Q: Which surface of the target, an ATP-binding protein from Coriobacteriales, does this minibinder cover?

Target: MSQNVSITVPADPEYARPVRMLAANLAVLAGLSVEDVEDARMVAEEGFVWCCATEPDAVAIEFKVGEGNVAISYAFGPSELAEDDQTSTYAELILSAVCDECSYDEATRTLRLTKSADVADA

Starting binder: PSERLRRLDELEEVFEEFDRGLDRMTPEEAKRELERRFGPLADLREGRQFLEIAIHRVETADRFGSDVPNNIRRFFKNLLRKAMAEARR

This is the structural model for those sequences.
Amino acid sequence: MSQNVSITVPADPEYARPVRMLAANLAVLAGLSVEDVEDARMVAEEGFVWCCATEPDAVAIEFKVGEGNVAISYAFGPSELAEDDQTSTYAELILSAVCDECSYDEATRTLRLTKSADVADA
Amino acid sequence: PSERLRRLDELEEVFEEFDRGLDRMTPEEAKRELERRFGPLADLREGRQFLEIAIHRVETADRFGSDVPNNIRRFFKNLLRKAMAEARR
Repeated sequence: MSQNVSITVPADPEYARPVRMLAANLAVLAGLSVEDVEDARMVAEEGFVWCCATEPDAVAIEFKVGEGNVAISYAFGPSELAEDDQTSTYAELILSAVCDECSYDEATRTLRLTKSADVADA
Repeated sequence: PSERLRRLDELEEVFEEFDRGLDRMTPEEAKRELERRFGPLADLREGRQFLEIAIHRVETADRFGSDVPNNIRRFFKNLLRKAMAEARR
């Protein structure tokens, strides 16, 4: 059973800190390891940075917290210019390396990230 | 296969040397050290990817209050882990 937590914050760099702190705390509640919590904090920030670059009126974020799993969704703004390859390219590479799942749905303009517990305890 | 794993081990060793000083570096020093240490490894895909992204993270300034050393460390460790797993298949 997963739990949903939703927040909306200004599209302003100062709000990256509350976002990454919430993500870290929810990752702890999900039972992730210390290293996975650090990864969750980093990817939440990276998703926030990417979302801000799309110039939304505000950043709406949804967290789904399960046992050993945290999923994060960002509602992107309208400014996903085809030419902004550098920002999205680097963000995608970082998220792909760190997240277990990372996808962007063009139709809903939604970025989804997941971090799950590693199988090291198996 | 075993040569790729050897190159990935080499990449890890270079990162460990870089990491020993990372917390004491200014942004300018970090960029210089990244280019100096990882430039020779840019013929390896993971070396090039790490170099480009780490420099990008250093250059984007901490407008977002980012813990840049920690982010570089977490990115490298995940990048290397996935590359090692792929190489062993």

A: A mostly helical one, where the target's acidic Glu35, Glu38, Asp39, Glu45 and Glu46 lie alongside a hydrophobic patch that includes Tyr90, Leu93, Ile94 and Ala97. The binder covers it mainly with its third and fourth helices. All structures and outcomes here are computed predictions, not measurements.

Q: Each trial alters the reference, meaning the best binder so far. Do Glu52 to Arg and Lys82 to Tyr together hurt binding?

A: Yes, predicted binding suffers badly. Glu52 only grazes the target's Tyr90, but Lys82 hydrogen-bonds to the target backbone at Ser96, Ala97 and Cys99, near a helix end. Tyrosine may be a poor substitute there, though the variant has no reliable pose and neither swap is isolated.

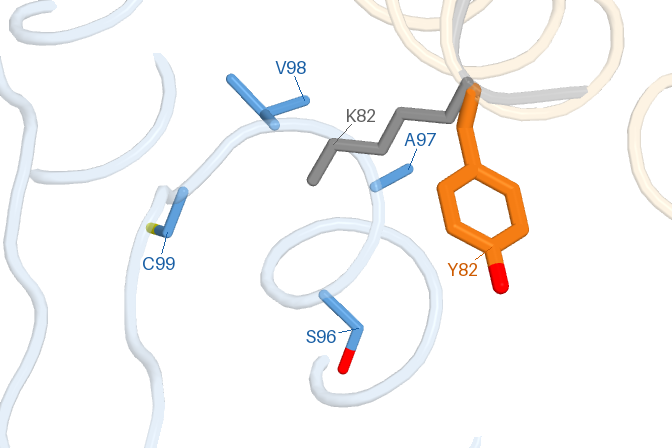
Lys82 to Tyr, laid onto the earlier pose near target Ser96, Ala97 and Cys99, with the old side chain gray, the new one orange and target residues blue. In every panel, a dashed line is a polar contact in that particular model; only those that persist from model to model count as bonds in the text.

Q: Assume Asn78 to His is introduced. Is binding predicted to drop?

A: No, it's predicted to rise. On the fourth helix, Asn78 hydrogen-bonds to the target's Asp39 and rests against Val98. Histidine keeps both contacts and adds packing on Asp39 and Ala97, so its ring probably fills the space better while staying polar. His78 joins the reference.

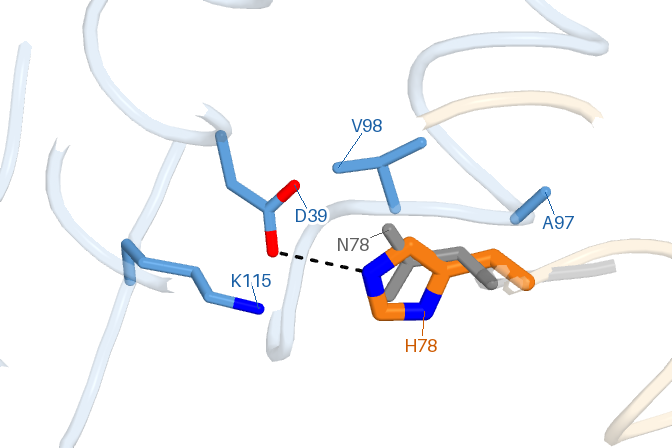
Asn78 to His, with target Asp39, Ala97 and Val98.

Q: Give me a call on Ile53 to Val with His56 to Trp: keep, cut, or indifferent?

A: Keep; predicted binding improves. On the third helix, valine preserves isoleucine's contacts with the target's Tyr90, Leu93 and Ile94. His56 touches the target's Gln86 and Tyr90, whereas tryptophan spans Glu46, Thr87, Tyr90 and Ile94. The broader ring plausibly covers more hydrophobic surface, but the credit belongs to the pair, and both carry forward.

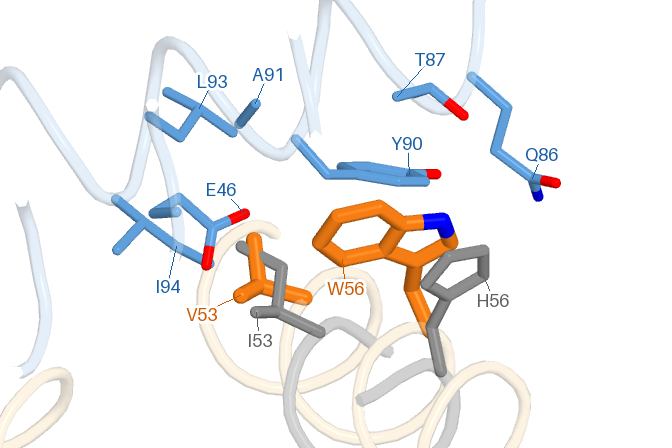
Ile53 to Val and His56 to Trp, with target Glu46, Thr87, Tyr90, Leu93 and Ile94.

Q: Before I order Arg74 to Lys, does it hurt binding?

A: Yes, severely, by the prediction. Arg74, on the fourth helix, forms salt bridges with the target's Glu35 and Asp39 and hydrogen-bonds to Glu35's backbone. Lysine retains most of this but trades the Glu35 bridge for one to Glu38. That modest change hardly explains the loss, though arginine's broad guanidinium group may span these acids better.

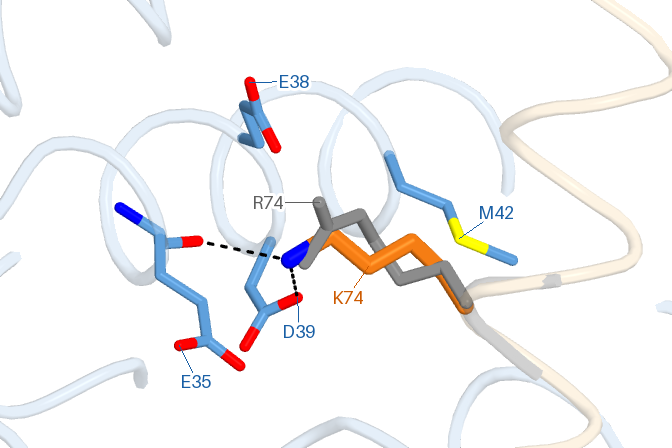
Arg74 to Lys, with target Glu35, Glu38, Asp39 and Met42.

Q: Suppose Arg74 goes to Met. Is binding expected to fall?

A: Yes, it's expected to fall steeply. Methionine lies against the target's Glu38, Asp39 and Met42 as arginine does, but makes no salt bridges or backbone hydrogen bond. Packing alone seems insufficient in this acidic patch.

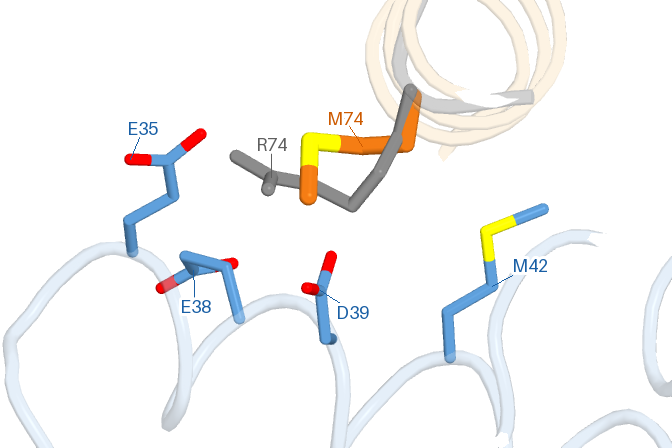
Arg74 to Met, with target Glu35, Glu38, Asp39 and Met42.

Q: What's your call on Pro1 to Met?

A: Indifferent; predicted binding is about flat, so the reference stands. Neither residue at the binder's tip makes lasting contact with the target. The binder's Phe64 and Gly65 lose contacts with the target's Glu45 anyway, so such distant changes need not signal a penalty.

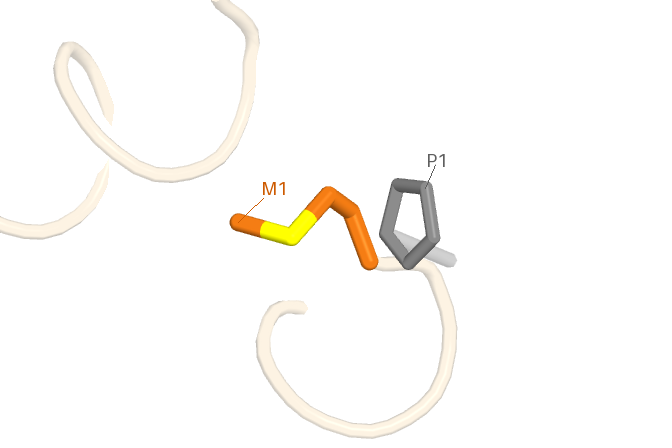
Pro1 to Met, with no target residue near enough to draw.

Q: Would Trp56 to Phe with His78 to Tyr harm binding?

A: Yes, the predicted harm is large. Phenylalanine keeps the target's Thr87 and Tyr90 and picks up Gln86, but no longer reaches Glu46 or Ile94. Tyr78 has the same partners as histidine, including the hydrogen bond to the target's Asp39. The smaller ring at 56 is the visible suspect, though Tyr78 isn't cleared.

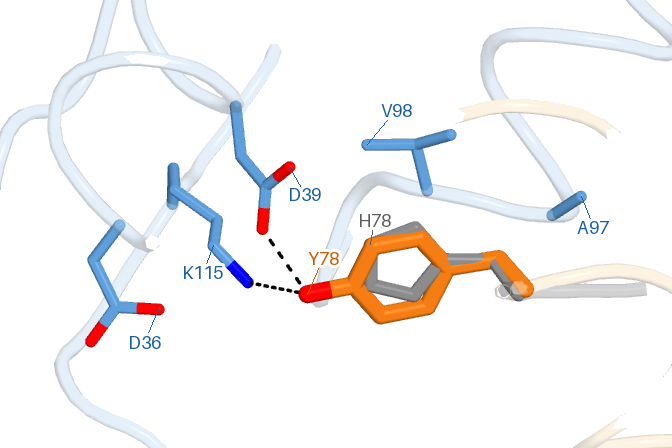
His78 to Tyr, with target Asp39, Ala97 and Val98.

Q: With Ala54 to Ser, is binding predicted to drop?

A: No, it's predicted to stay roughly level, and the reference is unchanged. Although position 54 is on the third helix, neither alanine nor serine steadily touches the target.

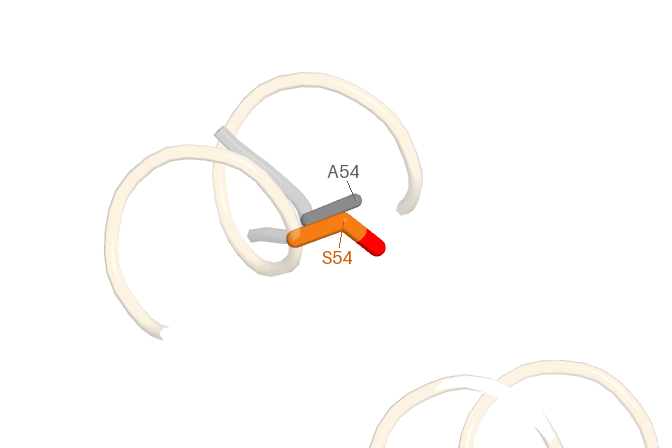
Ala54 to Ser, with no target residue within drawing range.

Q: Keep, cut, or indifferent on Val53 to Trp?

A: Cut; predicted binding worsens sharply. Valine nestles against the target's Tyr90, Leu93 and Ile94, while tryptophan touches only Ile94. The binder's Trp56 also loses its own contact with Ile94. The site seems too tight for another large ring.

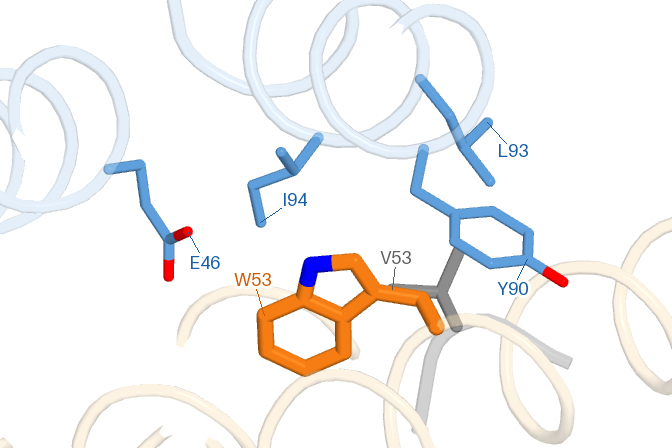
Val53 to Trp, with target Tyr90, Leu93 and Ile94.

Q: Do Glu52 to Val, Gly65 to Tyr and Arg74 to Lys together hurt binding?

A: Yes, greatly, in the prediction. In the reference, Glu52 hydrogen-bonds to the target's Tyr90, and the loop residue Gly65 bonds through its backbone to the target's Glu45. The variant has no trustworthy pose to compare. Lys74 is damaging alone, so the other swaps can't be judged.

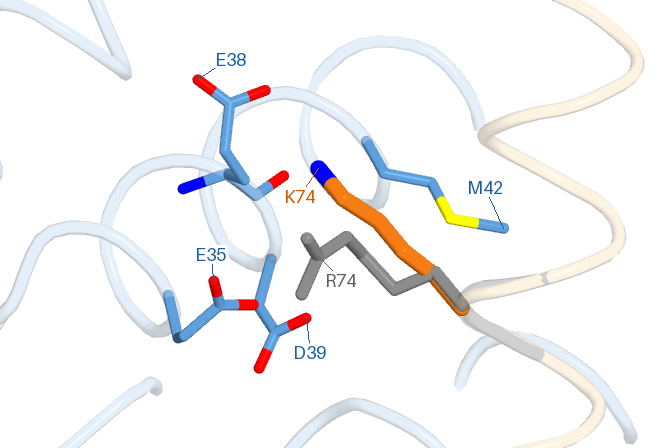
Arg74 to Lys, laid onto the earlier pose beside target Glu35, Glu38, Asp39 and Met42.

Q: Assume Ser66 to Lys, Arg74 to Ala and Lys77 to Arg. Does predicted binding fall?

A: Yes, a long way. In the reference, Ser66 hydrogen-bonds to the target's Glu45, and Lys77 pairs with its Glu35. Alanine can't supply Arg74's salt bridges, a likely cause, but the variant's placement is uncertain and the swaps are inseparable.

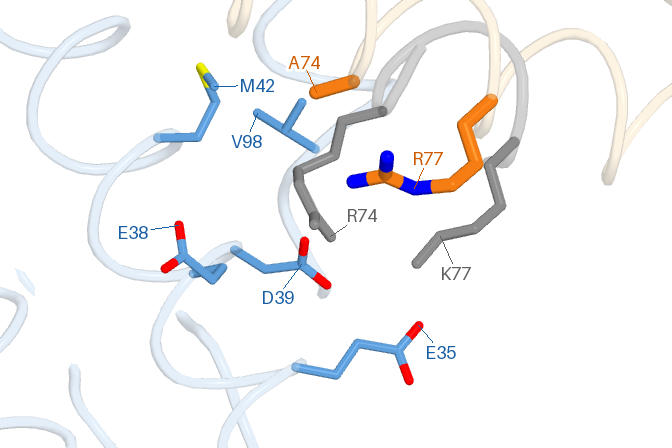
Arg74 to Ala and Lys77 to Arg, with target Glu35, Glu38, Asp39 and Met42.

Q: Your call on Val53 to Met, Arg57 to Lys and Arg74 to Leu?

A: Cut; predicted binding is much weaker. Met53 keeps the target's Ile94 but loses Tyr90 and Leu93. Lys57 retains arginine's salt bridge to the target's Glu46 and adds Glu45. Leu74 only packs against the target's Glu38 and Met42, with no polar bonds. The losses at 53 and 74 could both contribute.

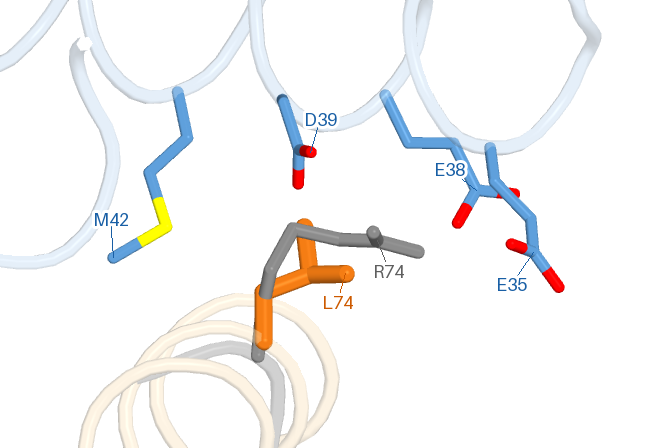
Arg74 to Leu, with target Glu35, Glu38, Asp39 and Met42.

Q: Before Lys82 to Glu goes on order, does it hurt binding?

A: Yes, predicted binding suffers heavily. Lysine's hydrogen bonds to the target backbone at Ser96, Ala97 and Cys99 vanish, and glutamate finds no stable partner. Carbonyl oxygens at a helix end generally favor a positive hydrogen-bond donor, which would explain why an acid fares poorly.

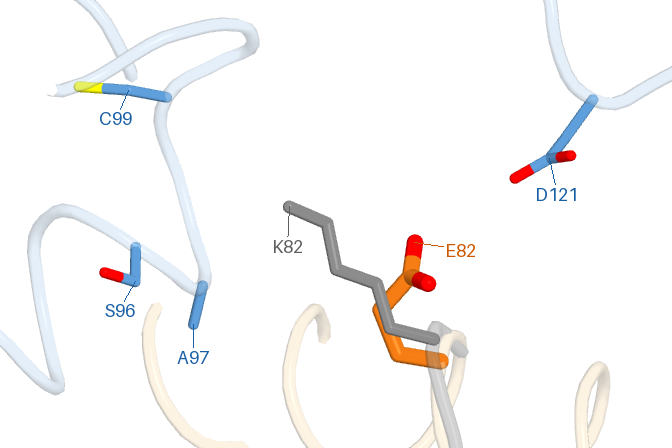
Lys82 to Glu, with target Ser96, Ala97 and Cys99.

Q: Suppose Val53 goes to Ala and Trp56 to Met. Is binding expected to drop?

A: Yes, markedly. Alanine loses the target's Leu93, and methionine keeps only Tyr90 of tryptophan's partners. Shrinking both side chains probably leaves the hydrophobic patch underfilled, though each swap's share is unknown.

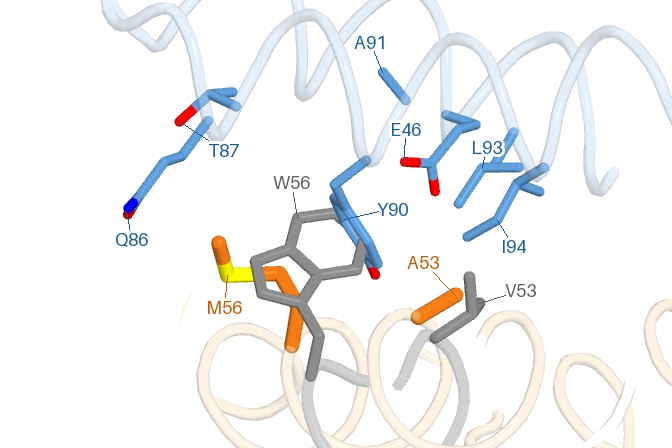
Val53 to Ala and Trp56 to Met, with target Glu46, Thr87, Tyr90, Leu93 and Ile94.

Q: Keep, cut, or indifferent on Arg63 to Lys with Asn71 to Leu?

A: Cut; predicted binding worsens. Arg63 only brushes the target, while lysine settles against its Pro13. Asn71 touches the target's Met42, and leucine adds Glu46 and Ile94. However, the binder shifts and its Val53 loses the target's Leu93, so the new contacts may cost some of the existing fit.

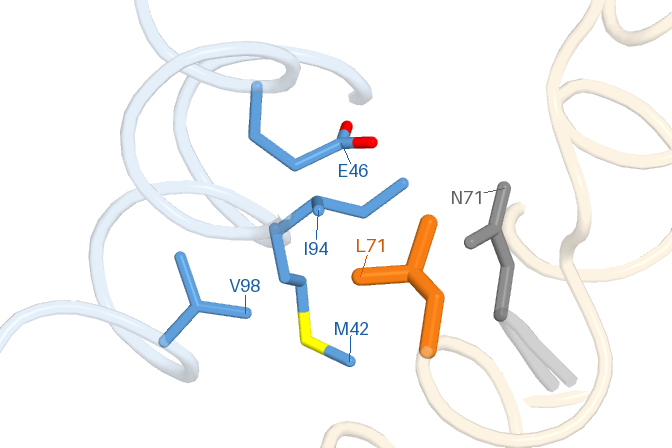
Asn71 to Leu, with target Met42, Glu46 and Ile94.

Q: Do the binder swaps Arg20 to Ala, Ala54 to Ser and Arg57 to Leu hurt binding?

A: No, they're predicted to help, and all three enter the reference. Positions 20 and 54 have no steady target contact before or after. Position 57 exchanges a salt bridge with the target's Glu46 for packing on Ile94. Extra hydrophobic cover is a plausible reason, and Ser54 alone is neutral, but Leu57's effect isn't isolated.

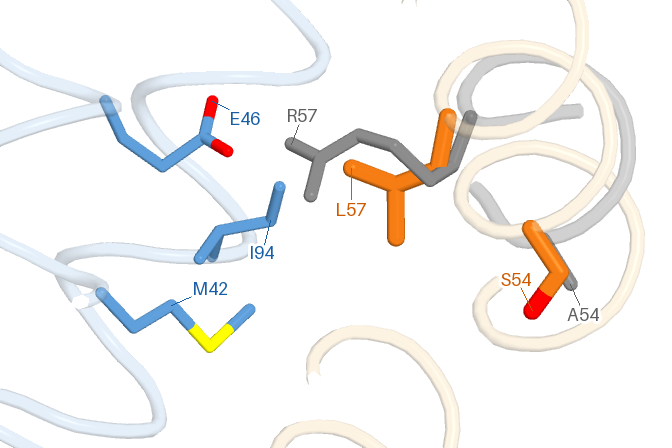
Arg57 to Leu and Ala54 to Ser, with target Met42, Glu46 and Ile94.

Q: Assume Glu52 to Arg, Phe64 to Asn and Arg81 to Lys. Is binding predicted to drop?

A: Yes, steeply. Phe64 sits against the target's Pro13, Ala16, Phe48 and Val49; asparagine keeps only the backbone hydrogen bond to the target's Arg20. Arg52 still touches the target's Tyr90 but loses glutamate's hydrogen bond to it, and position 81 has no lasting contact either way. Vacating the nonpolar pocket may matter most, though no trial separates it.

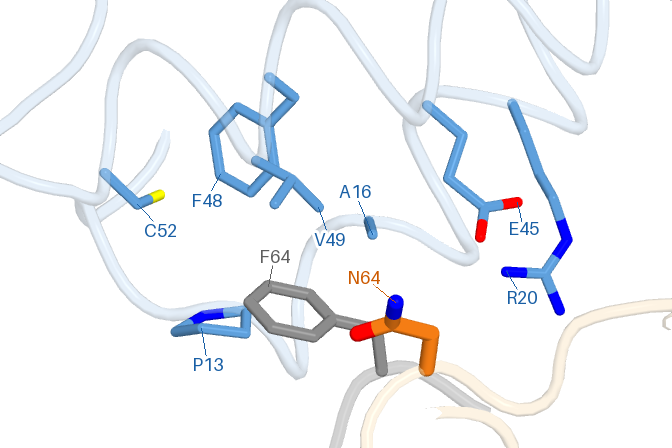
Phe64 to Asn, with target Pro13, Ala16, Arg20, Phe48 and Val49.

Q: Give me a call on Arg74 to Tyr.

A: Cut; predicted binding is far poorer. Tyrosine lies against the target's Glu35, Glu38 and Asp39 without arginine's salt bridges or backbone hydrogen bond. Given the lysine result, the site seems to need arginine's shape as well as its charge.

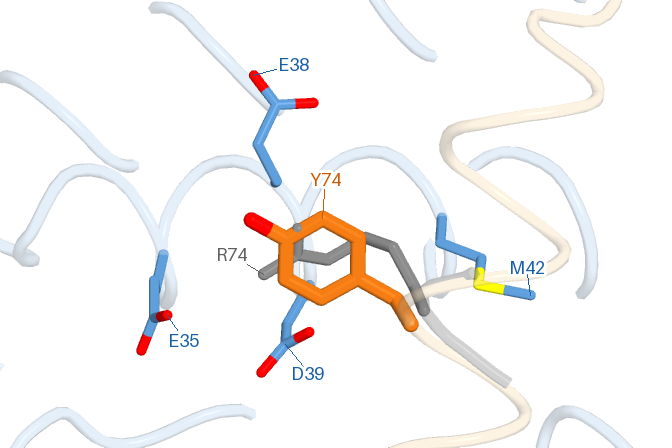
Arg74 to Tyr, with target Glu35, Glu38, Asp39 and Met42.

Q: Which design comes out best overall?

A: The one combining Arg20 to Ala, Ile53 to Val, Ala54 to Ser, His56 to Trp, Arg57 to Leu and Asn78 to His. Its modelled interface is confident, and it's predicted to bind far better than the start.

Final binder: PSERLRRLDELEEVFEEFDAGLDRMTPEEAKRELERRFGPLADLREGRQFLEVSIWLVETADRFGSDVPNNIRRFFKHLLRKAMAEARR

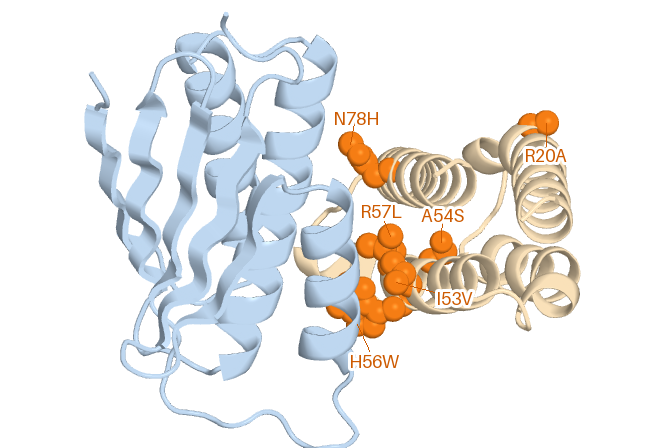
The whole final complex, with the target pale blue, the binder pale orange and side chains that differ from the start as orange spheres.

Q: So what does this target want from a binder?

A: The predictions favor Arg74 against the target's Glu35 and Asp39, Lys82 donating hydrogen bonds to the target backbone around Ser96 and Ala97, and His78 between them, bonding to Asp39 while packing on Ala97 and Val98.

Over the target's Tyr90, Leu93 and Ile94, they favor a compact branched residue at binder position 53, a broad tryptophan at 56 and probably leucine at 57. Phe64 appears to suit the target's pocket around Phe48 and Val49. Evidence for 56, 57 and 64 comes only from combined swaps.

The predictions argue against replacing Arg74, even with lysine, and against an acid at 82 or a bulky ring at 53. More tentatively, they disfavor smaller side chains at 56 and a small polar one at 64.